# Replacements in a minibinder against ribosomal protein bL21

The target is the bacterial large ribosomal subunit protein bL21.

Target sequence: MFAVIKTGGKQYRVATNDVITVEKLEAAAGESVTFPVLLLSGETTLVGAPLVEGASVTAEVVEQTRGEKVIAFKKRRRQNSRRKRGHRQDLTVVRITEIATA

Starting binder sequence: SLAAERAELQREIRYLIGKLRRINAELAALYRIATPGNHPVRRRIRELEIRRAAAERFKHTFRQWLADARAEMAEEARHQ

Structure prediction before any mutation:
């Protein structure tokens, strides 16, 4: 059984006990967070349009971290080196604890 | 495991293809009888079009994730 959740503008395929890294969440390590569910795959499949009502995914925050530097833009040139400086994303590592259907 | 993920994605892709076939068949029937004044039929058409779009997006997403899983398995095989 898995769920598709959306957080930080991205979608993730998750099963119980999966560890994923998402865009920053405002929660401390050890706290629980919940995510809205776009699709549930189990004995039957529930497809959200856009959300599966009554479904939720609960996860425990493992840590707050920072990603590696990324180039902020890949578009046309901005000819100023100060603007090409990489930036680090604040990220949150979570472990999926429960996929609920009620 | 990566193999279990592939199997789950393949099963869900087959499910979504069947769901889309059923939705498209119902839409075809509704399109034949739709008129401007038939509000219940027009409402059902809108609902099904929304559901069709969602199912198509997940089918596309799962095909991409399936391709990723296959590439990961091929990468692992090259390092054995």
């Amino acid at each position: 059984m898995f769920a598709v959740i959306k957080t930080g503008g991205k979608q993730y395929r998750v099963a119980t006990n999966d560890v994923i890294t998402v865009e920053k969440l405002e929660a401390a390590a050890g706290e629980s967070v919940t995510f809205p569910v776009l699709l549930l795959s189990g004995e039957t499949t529930l497809v959200g349009a856009p959300l599966v009502e009554g479904a939720s995914v609960t996860a425990e925050v493992v840590e707050q971290t920072r990603g590696e530097k990324v180039i902020a833009f890949k578009k046309r040139r901005r000819q100023n080196s100060r603007r090409k400086r990489g930036h680090r994303q604040d990220l949150t590592v979570v472990r999926i604890t429960e996929i609920a259907t009620a | 495991s990566l193999a279990a993920e592939r199997a789950e994605l393949q099963r869900e892709i087959r499910y979504l293809i069947g769901k889309l076939r059923r939705i498209n068949a119902e839409l075809a029937a509704l399109y034949r009888i739709a008129t401007p004044g038939n509000h219940p039929v027009r409402r059902r058409i809108r609902e099904l079009e929304i559901r069709r779009a969602a199912a198509e997006r997940f089918k596309h997403t799962f095909r991409q994730w399936l391709a990723d899983a296959r590439a990961e398995m091929a990468e692992e095989a090259r390092h054995q």

All structures and outcomes described here are computed predictions, and none has been verified by measurement.

Mutant 1. The replacement is Ala54Leu, in the binder's second helix, where alanine rests against target Ala49. For this binder, Ala54Leu is predicted to hinder binding severely. The mutant cannot be placed reliably on the target, so it has no contacts to interpret. Leucine may be the wrong shape for the space available in this design. The starting sequence remains the current lead.

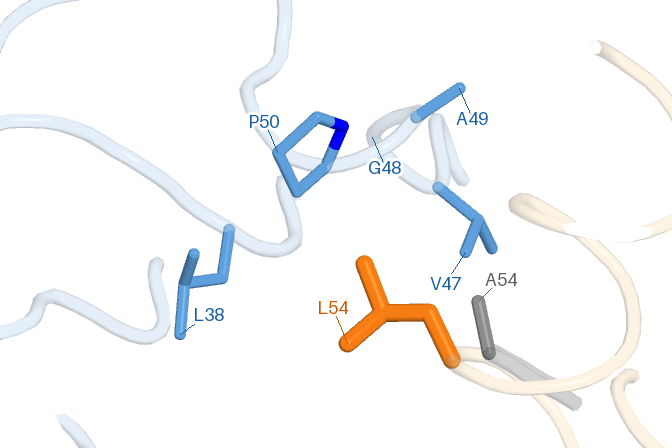
Ala54Leu near target Val47, Gly48, Ala49 and Pro50, with the old side chain in gray, the new one in orange and target residues in blue. Each close-up shows one of several predicted models, with close polar atoms joined by dashes; only those that persist from model to model count as bonds in the text.

Mutant 2. Phe62Ile changes a second-helix residue whose ring lies against target Phe2, Val4 and Leu39. Benchmarked against the current lead, the mutant ranks far lower for predicted binding. No dependable complex emerges. Isoleucine is still hydrophobic, but it is shorter and branches near the backbone, so it probably cannot span these strand residues as a flat ring does. Phe62 stays.

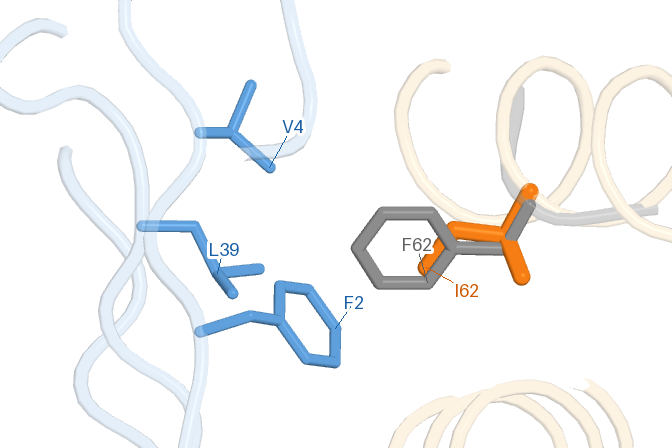
Phe62Ile, laid onto the earlier design's pose, with target Phe2, Val4 and Leu39.

Mutant 3. A change is made to the binder's first helix: Glu8Trp. The glutamate touches target Phe2 and forms a salt bridge with target Arg13. The predicted outcome for binding is a steep decline, and the binder's position becomes uncertain. Tryptophan removes a negative charge beside the arginine and adds considerable bulk, either of which could be responsible. The replacement is dropped.

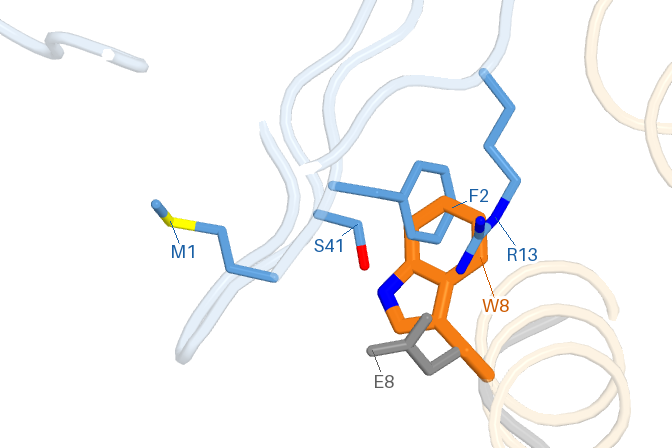
Glu8Trp, superimposed on the earlier design's pose, with target Met1, Phe2, Arg13 and Ser41.

Mutant 4. Tyr15Asn replaces a first-helix tyrosine that leans on target Thr45 and hydrogen-bonds to its backbone. In silico, the mutant's affinity improves over the current lead. Asn15 also hydrogen-bonds to target Thr45, and binder Lys19 now lies against that threonine and bonds to its backbone, while binder Arg11 loses its hydrogen bond to target Ser41. The smaller polar side chain may leave room for the lysine, one helical turn away, to approach. This mutant becomes the current lead.

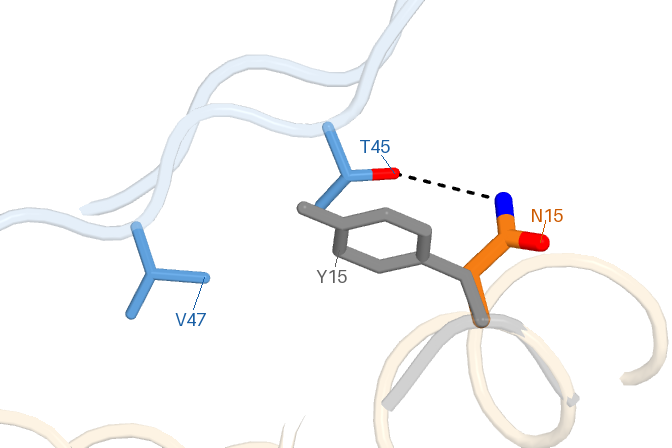
Tyr15Asn with target Thr45 and Val47.

Mutant 5. Glu8Lys reverses the charge of the binder residue that sits against target Phe2 and pairs with target Arg13. Given this replacement, predicted binding drops sharply. The model finds no convincing bound arrangement. Lysine could be repelled by the arginine, although the loss of the carboxylate, shared with Glu8Trp, may be explanation enough. The current lead keeps Glu8.

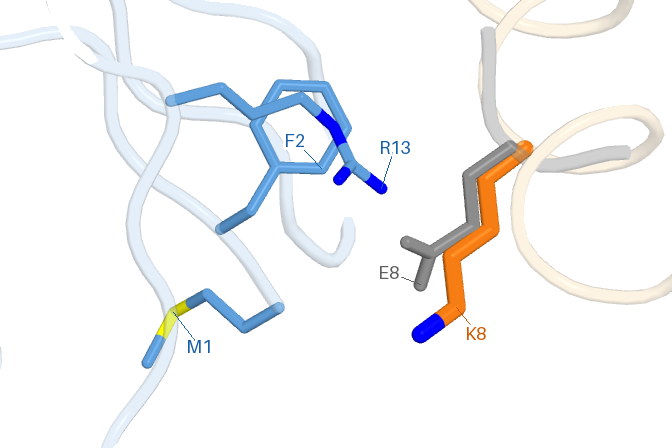
Glu8Lys with target Met1, Phe2 and Arg13.

Mutant 6. Phe58Leu alters a second-helix residue that covers target Val4, Leu38, Leu39 and Val47. After the replacement, the binder is expected to bind about as before. Leu58 holds on to target Leu38 and Leu39 but no longer reaches the valines. Elsewhere, binder Leu16 meets target Val47 and binder Thr61 hydrogen-bonds to target Gln11, while target Thr45 loses its hydrogen bond from binder Asn15 and its contacts with binder Lys19. A smaller hydrophobic side chain seems adequate, with gains and losses roughly cancelling. The replacement is not carried forward.

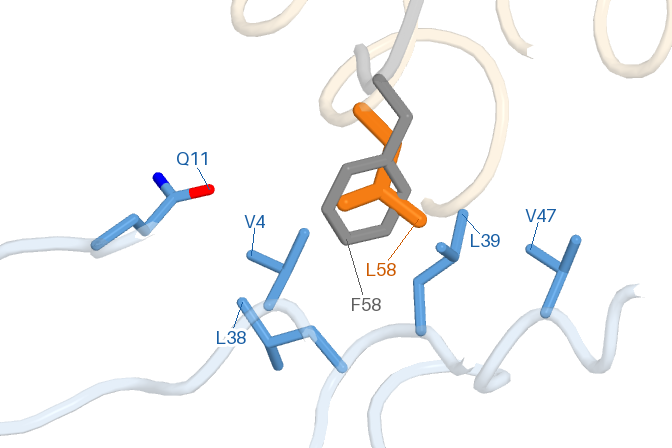
Phe58Leu with target Val4, Gln11, Leu38, Leu39 and Val47.

Mutant 7. Phe58Ala cuts the same binder side chain to a methyl group, removing the ring that contacts target Val4, Leu38, Leu39 and Val47. For this binder, the replacement greatly hinders modelled binding. No trustworthy placement results. Read alongside Phe58Leu, this suggests that the position can do without aromaticity but needs enough nonpolar bulk to reach the target's leucines. Phe58 is retained.

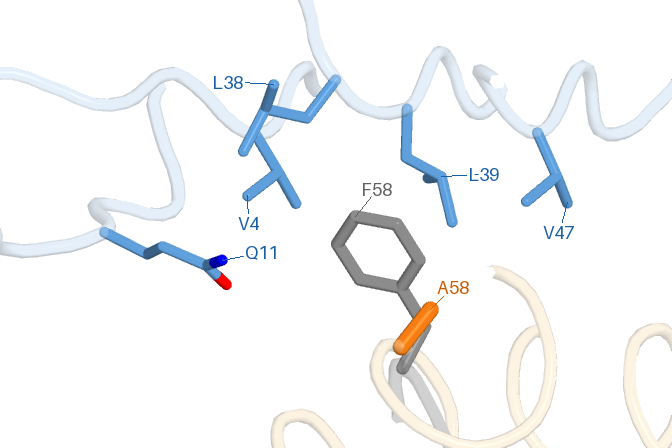
Phe58Ala, overlaid on the earlier design's pose, with target Val4, Leu38, Leu39 and Val47.

Mutant 8. Glu8Tyr puts a phenol in place of the binder glutamate that contacts target Phe2 and Arg13. Compared with the current lead, the mutant ranks much lower for computed binding, and its position on the target is unresolved. An aromatic ring might seem a natural partner for target Phe2, but tyrosine fares like tryptophan and lysine. All three are uncharged or positive and larger than glutamate, so the site plausibly prefers an acid, a side chain of modest size, or both. Glu8 stays.

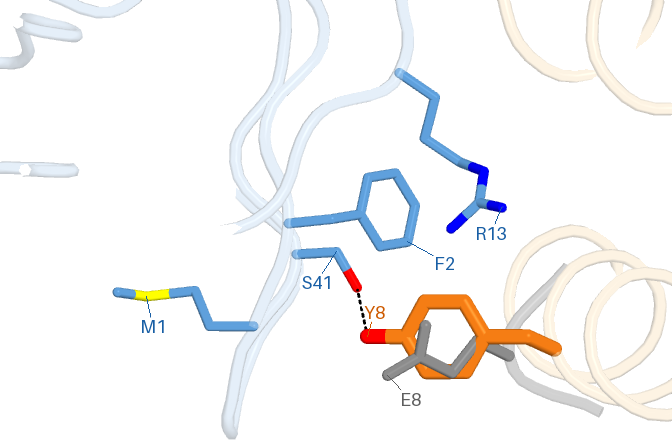
Glu8Tyr with target Met1, Phe2, Arg13 and Ser41.

Mutant 9. The binder receives Trp65Tyr in its second helix, where the indole spreads over target Val4, Gln11, Tyr12 and Arg13. The outcome for predicted binding is a large decline. Tyr65 touches only target Arg13. Binder Ile50 gains contact with target Ala49, and binder Arg51 lies against target Val47 and bonds to its backbone, but target Thr45 loses its packing with binder Glu12 and its hydrogen bond with binder Asn15. Tyrosine apparently gives up the indole's broad coverage without supplying a strong interaction of its own. The current lead is unchanged.

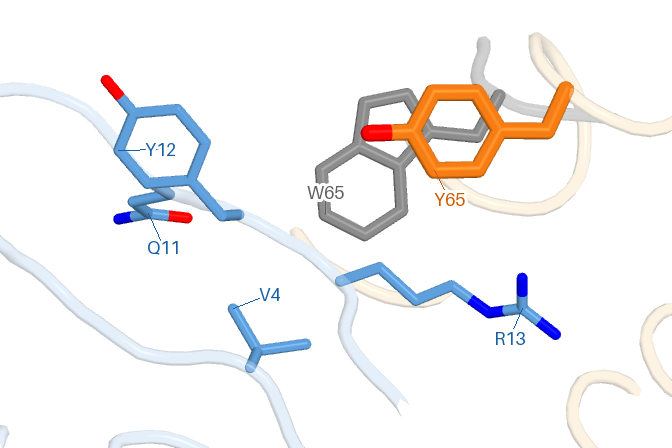
Trp65Tyr with target Val4, Gln11, Tyr12 and Arg13.

Mutant 10. Glu12Thr shortens a first-helix residue that contacts target Phe2, Ser41 and Thr45 and hydrogen-bonds to the serine and threonine. The mutant's computed affinity improves over the current lead. Thr12 keeps the contacts with target Phe2 and Ser41, including the hydrogen bond to the serine. Binder Leu9 now meets target Phe2, and binder Glu8 trades its salt bridge with target Arg13 for contact with target Met1 and a bond to its backbone. Binder Lys19 and Phe58 lose touch with target Val47. A compact, uncharged side chain may let the helix settle more comfortably against the start of the target chain. The current lead is now Glu12Thr/Tyr15Asn.

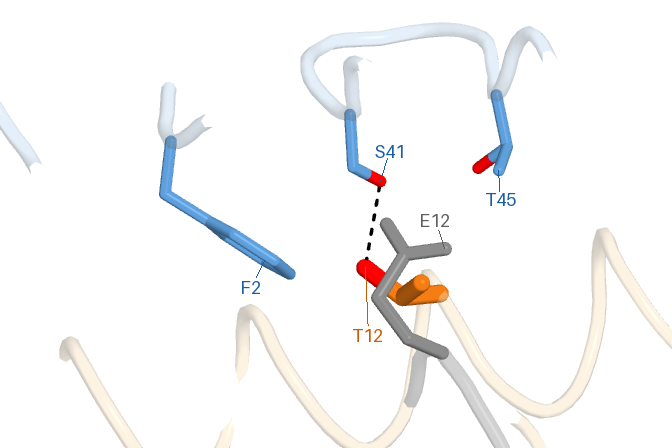
Glu12Thr with target Phe2, Ser41 and Thr45.

Mutant 11. Leu9Arg replaces a first-helix leucine that nestles against target Phe2 and Arg13. With this replacement, modelled binding to the target falls steeply. No reliable complex is obtained. The likely difficulty is that a nonpolar contact gives way to a long, positive side chain right beside the target's own arginine. Leu9 is kept.

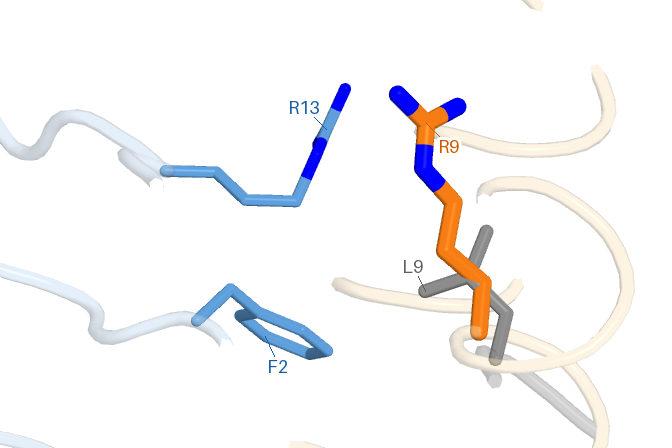
Leu9Arg with target Phe2 and Arg13.

Mutant 12. Trp65Asp replaces the binder tryptophan, which in the current lead rests only on target Arg13. After Trp65Asp, the binder is predicted to bind more tightly. Asp65 forms a salt bridge with target Arg13, and binder Phe62 gains contact with that arginine, while binder Leu9 parts from target Phe2. Aspartate offers a complementary charge that tyrosine lacks, which may explain their different outcomes. The backgrounds also differ, however, and the tryptophan has less packing to lose here than in mutant 9. The current lead becomes Glu12Thr/Tyr15Asn/Trp65Asp.

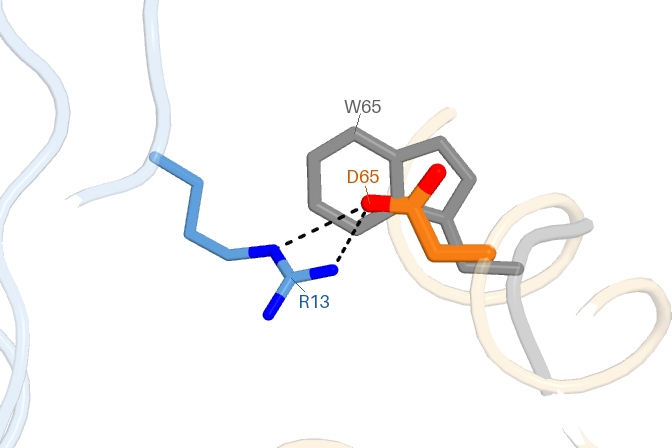
Trp65Asp with target Arg13.

Mutant 13. Phe58Gln introduces an amide where the binder's ring now sits on target Val4, Leu38 and Leu39. For this binder, the replacement is predicted to hinder binding heavily, and no well-defined placement remains. Glutamine is close to leucine in size, so polarity is the probable cause: burying an amide against hydrocarbon side chains strips away its water without offering hydrogen-bond partners. Phe58 stays.

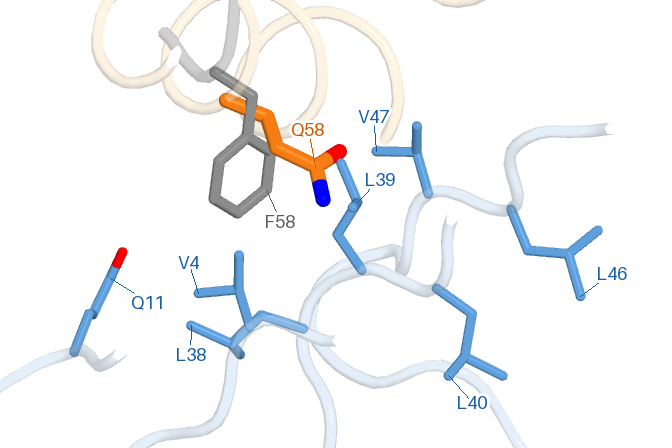
Phe58Gln, laid onto the earlier design's pose, with target Val4, Leu38, Leu39, Val47 and nearby residues.

Mutant 14. Ala54Ile enlarges a binder alanine that now only grazes target Val47 and Gly48. Benchmarked against the current lead, the mutant ranks about equally for predicted binding. Ile54 lies against target Val47 and Pro50, binder Leu16 reaches target Leu39, and binder Ile50 meets target Pro50. This added packing brings no evident benefit. The contacts do not explain why isoleucine is tolerated when leucine in mutant 1 is not; both the side chain's shape and the surrounding design differ. The current lead keeps Ala54.

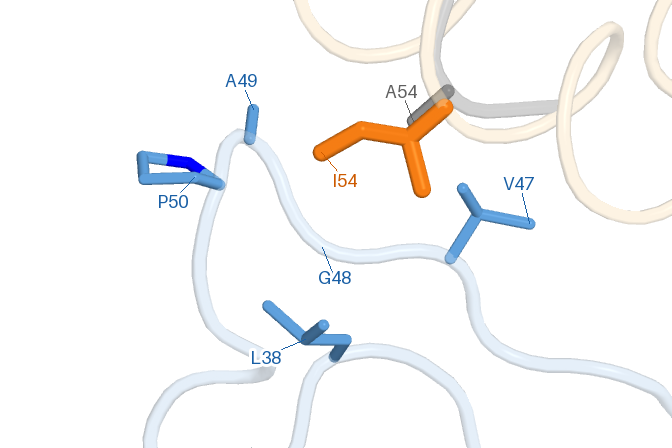
Ala54Ile with target Val47, Gly48, Ala49 and Pro50.

Mutant 15. A change is made in the first helix: Arg11Gln. The binder arginine hydrogen-bonds to the backbone of Gly42 in a target loop. The predicted outcome for binding is essentially no change. The new glutamine makes no lasting contact with the target, and binder Asn15 loses its hydrogen bond to the backbone of target Glu43. These loop bonds seem to contribute little, perhaps because water readily substitutes for them. Arg11 is retained.

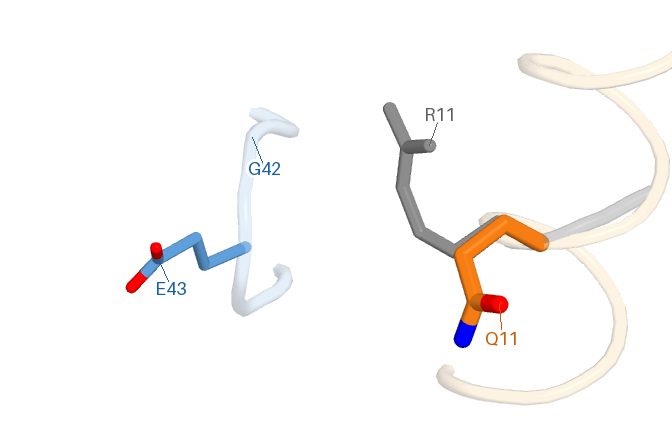
Arg11Gln with target Gly42 and Glu43.

Mutant 16. Arg11Leu puts a nonpolar side chain in place of the same binder arginine, which bonds to the backbone of target Gly42. In silico, the mutant's affinity is on par with the current lead. Leu11 only brushes target Gly42 and Glu43. With charged, polar and nonpolar residues ranking alike, this position is probably peripheral to the interface. The replacement is not adopted.

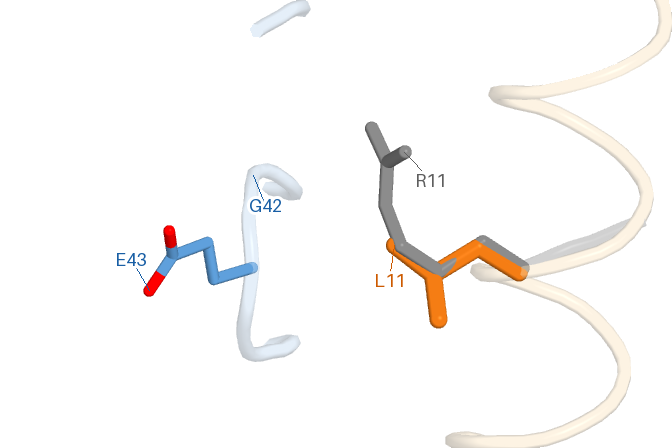
Arg11Leu with target Gly42 and Glu43.

The best design overall is mutant 12, Glu12Thr/Tyr15Asn/Trp65Asp. It ranks far above the starting binder for predicted binding, and its interface is modelled with confidence.

Final binder sequence: SLAAERAELQRTIRNLIGKLRRINAELAALYRIATPGNHPVRRRIRELEIRRAAAERFKHTFRQDLADARAEMAEEARHQ

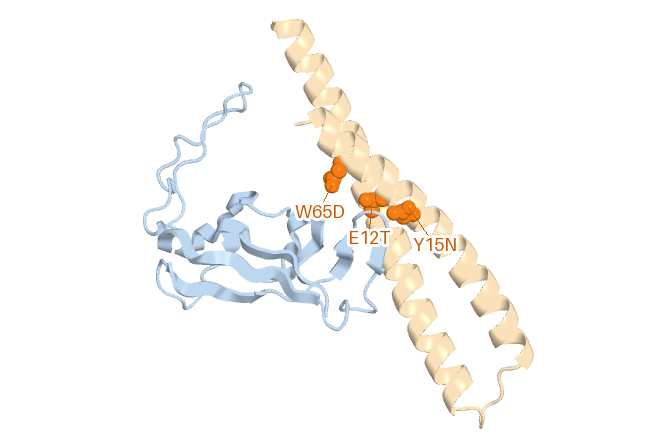
The whole final complex, with the target in pale blue, the binder in pale orange and the side chains that differ from the start as orange spheres.

Against this target, the predictions favor a hydrophobic center supplied by the binder's second helix. Binder Phe58 covers target Val4, Leu38 and Leu39, and binder Phe62 covers target Phe2, Val4, Arg13 and Leu39. Position 58 calls for a sizeable nonpolar side chain, with leucine an acceptable alternative, whereas position 62 prefers phenylalanine to isoleucine.

Around target Arg13, the predictions favor negative charge. Binder Glu5 and Asp65 form salt bridges with it, and binder Leu9 gives it nonpolar contact. Nearby, glutamate is preferred to every alternative tried at binder position 8, although in the final complex it engages target Met1 and Phe2 instead of the arginine. Along target Ser41 and Thr45, compact polar residues do best, namely binder Thr12 and Asn15, supported by binder Leu16 and Lys19. Binder Ile50, Arg51 and Ala55 extend the interface over target Val47 and Ala49, but their preferences are untested. Binder position 11 is permissive, and extra bulk at position 54 is neutral at best.

The predictions argue against a tiny or polar residue at binder position 58, loss of the ring at 62, positive charge at 8 or 9, and a large aromatic at 8. Leucine at 54 and tyrosine at 65 are also strongly disfavored, at least in the designs in which they are tried.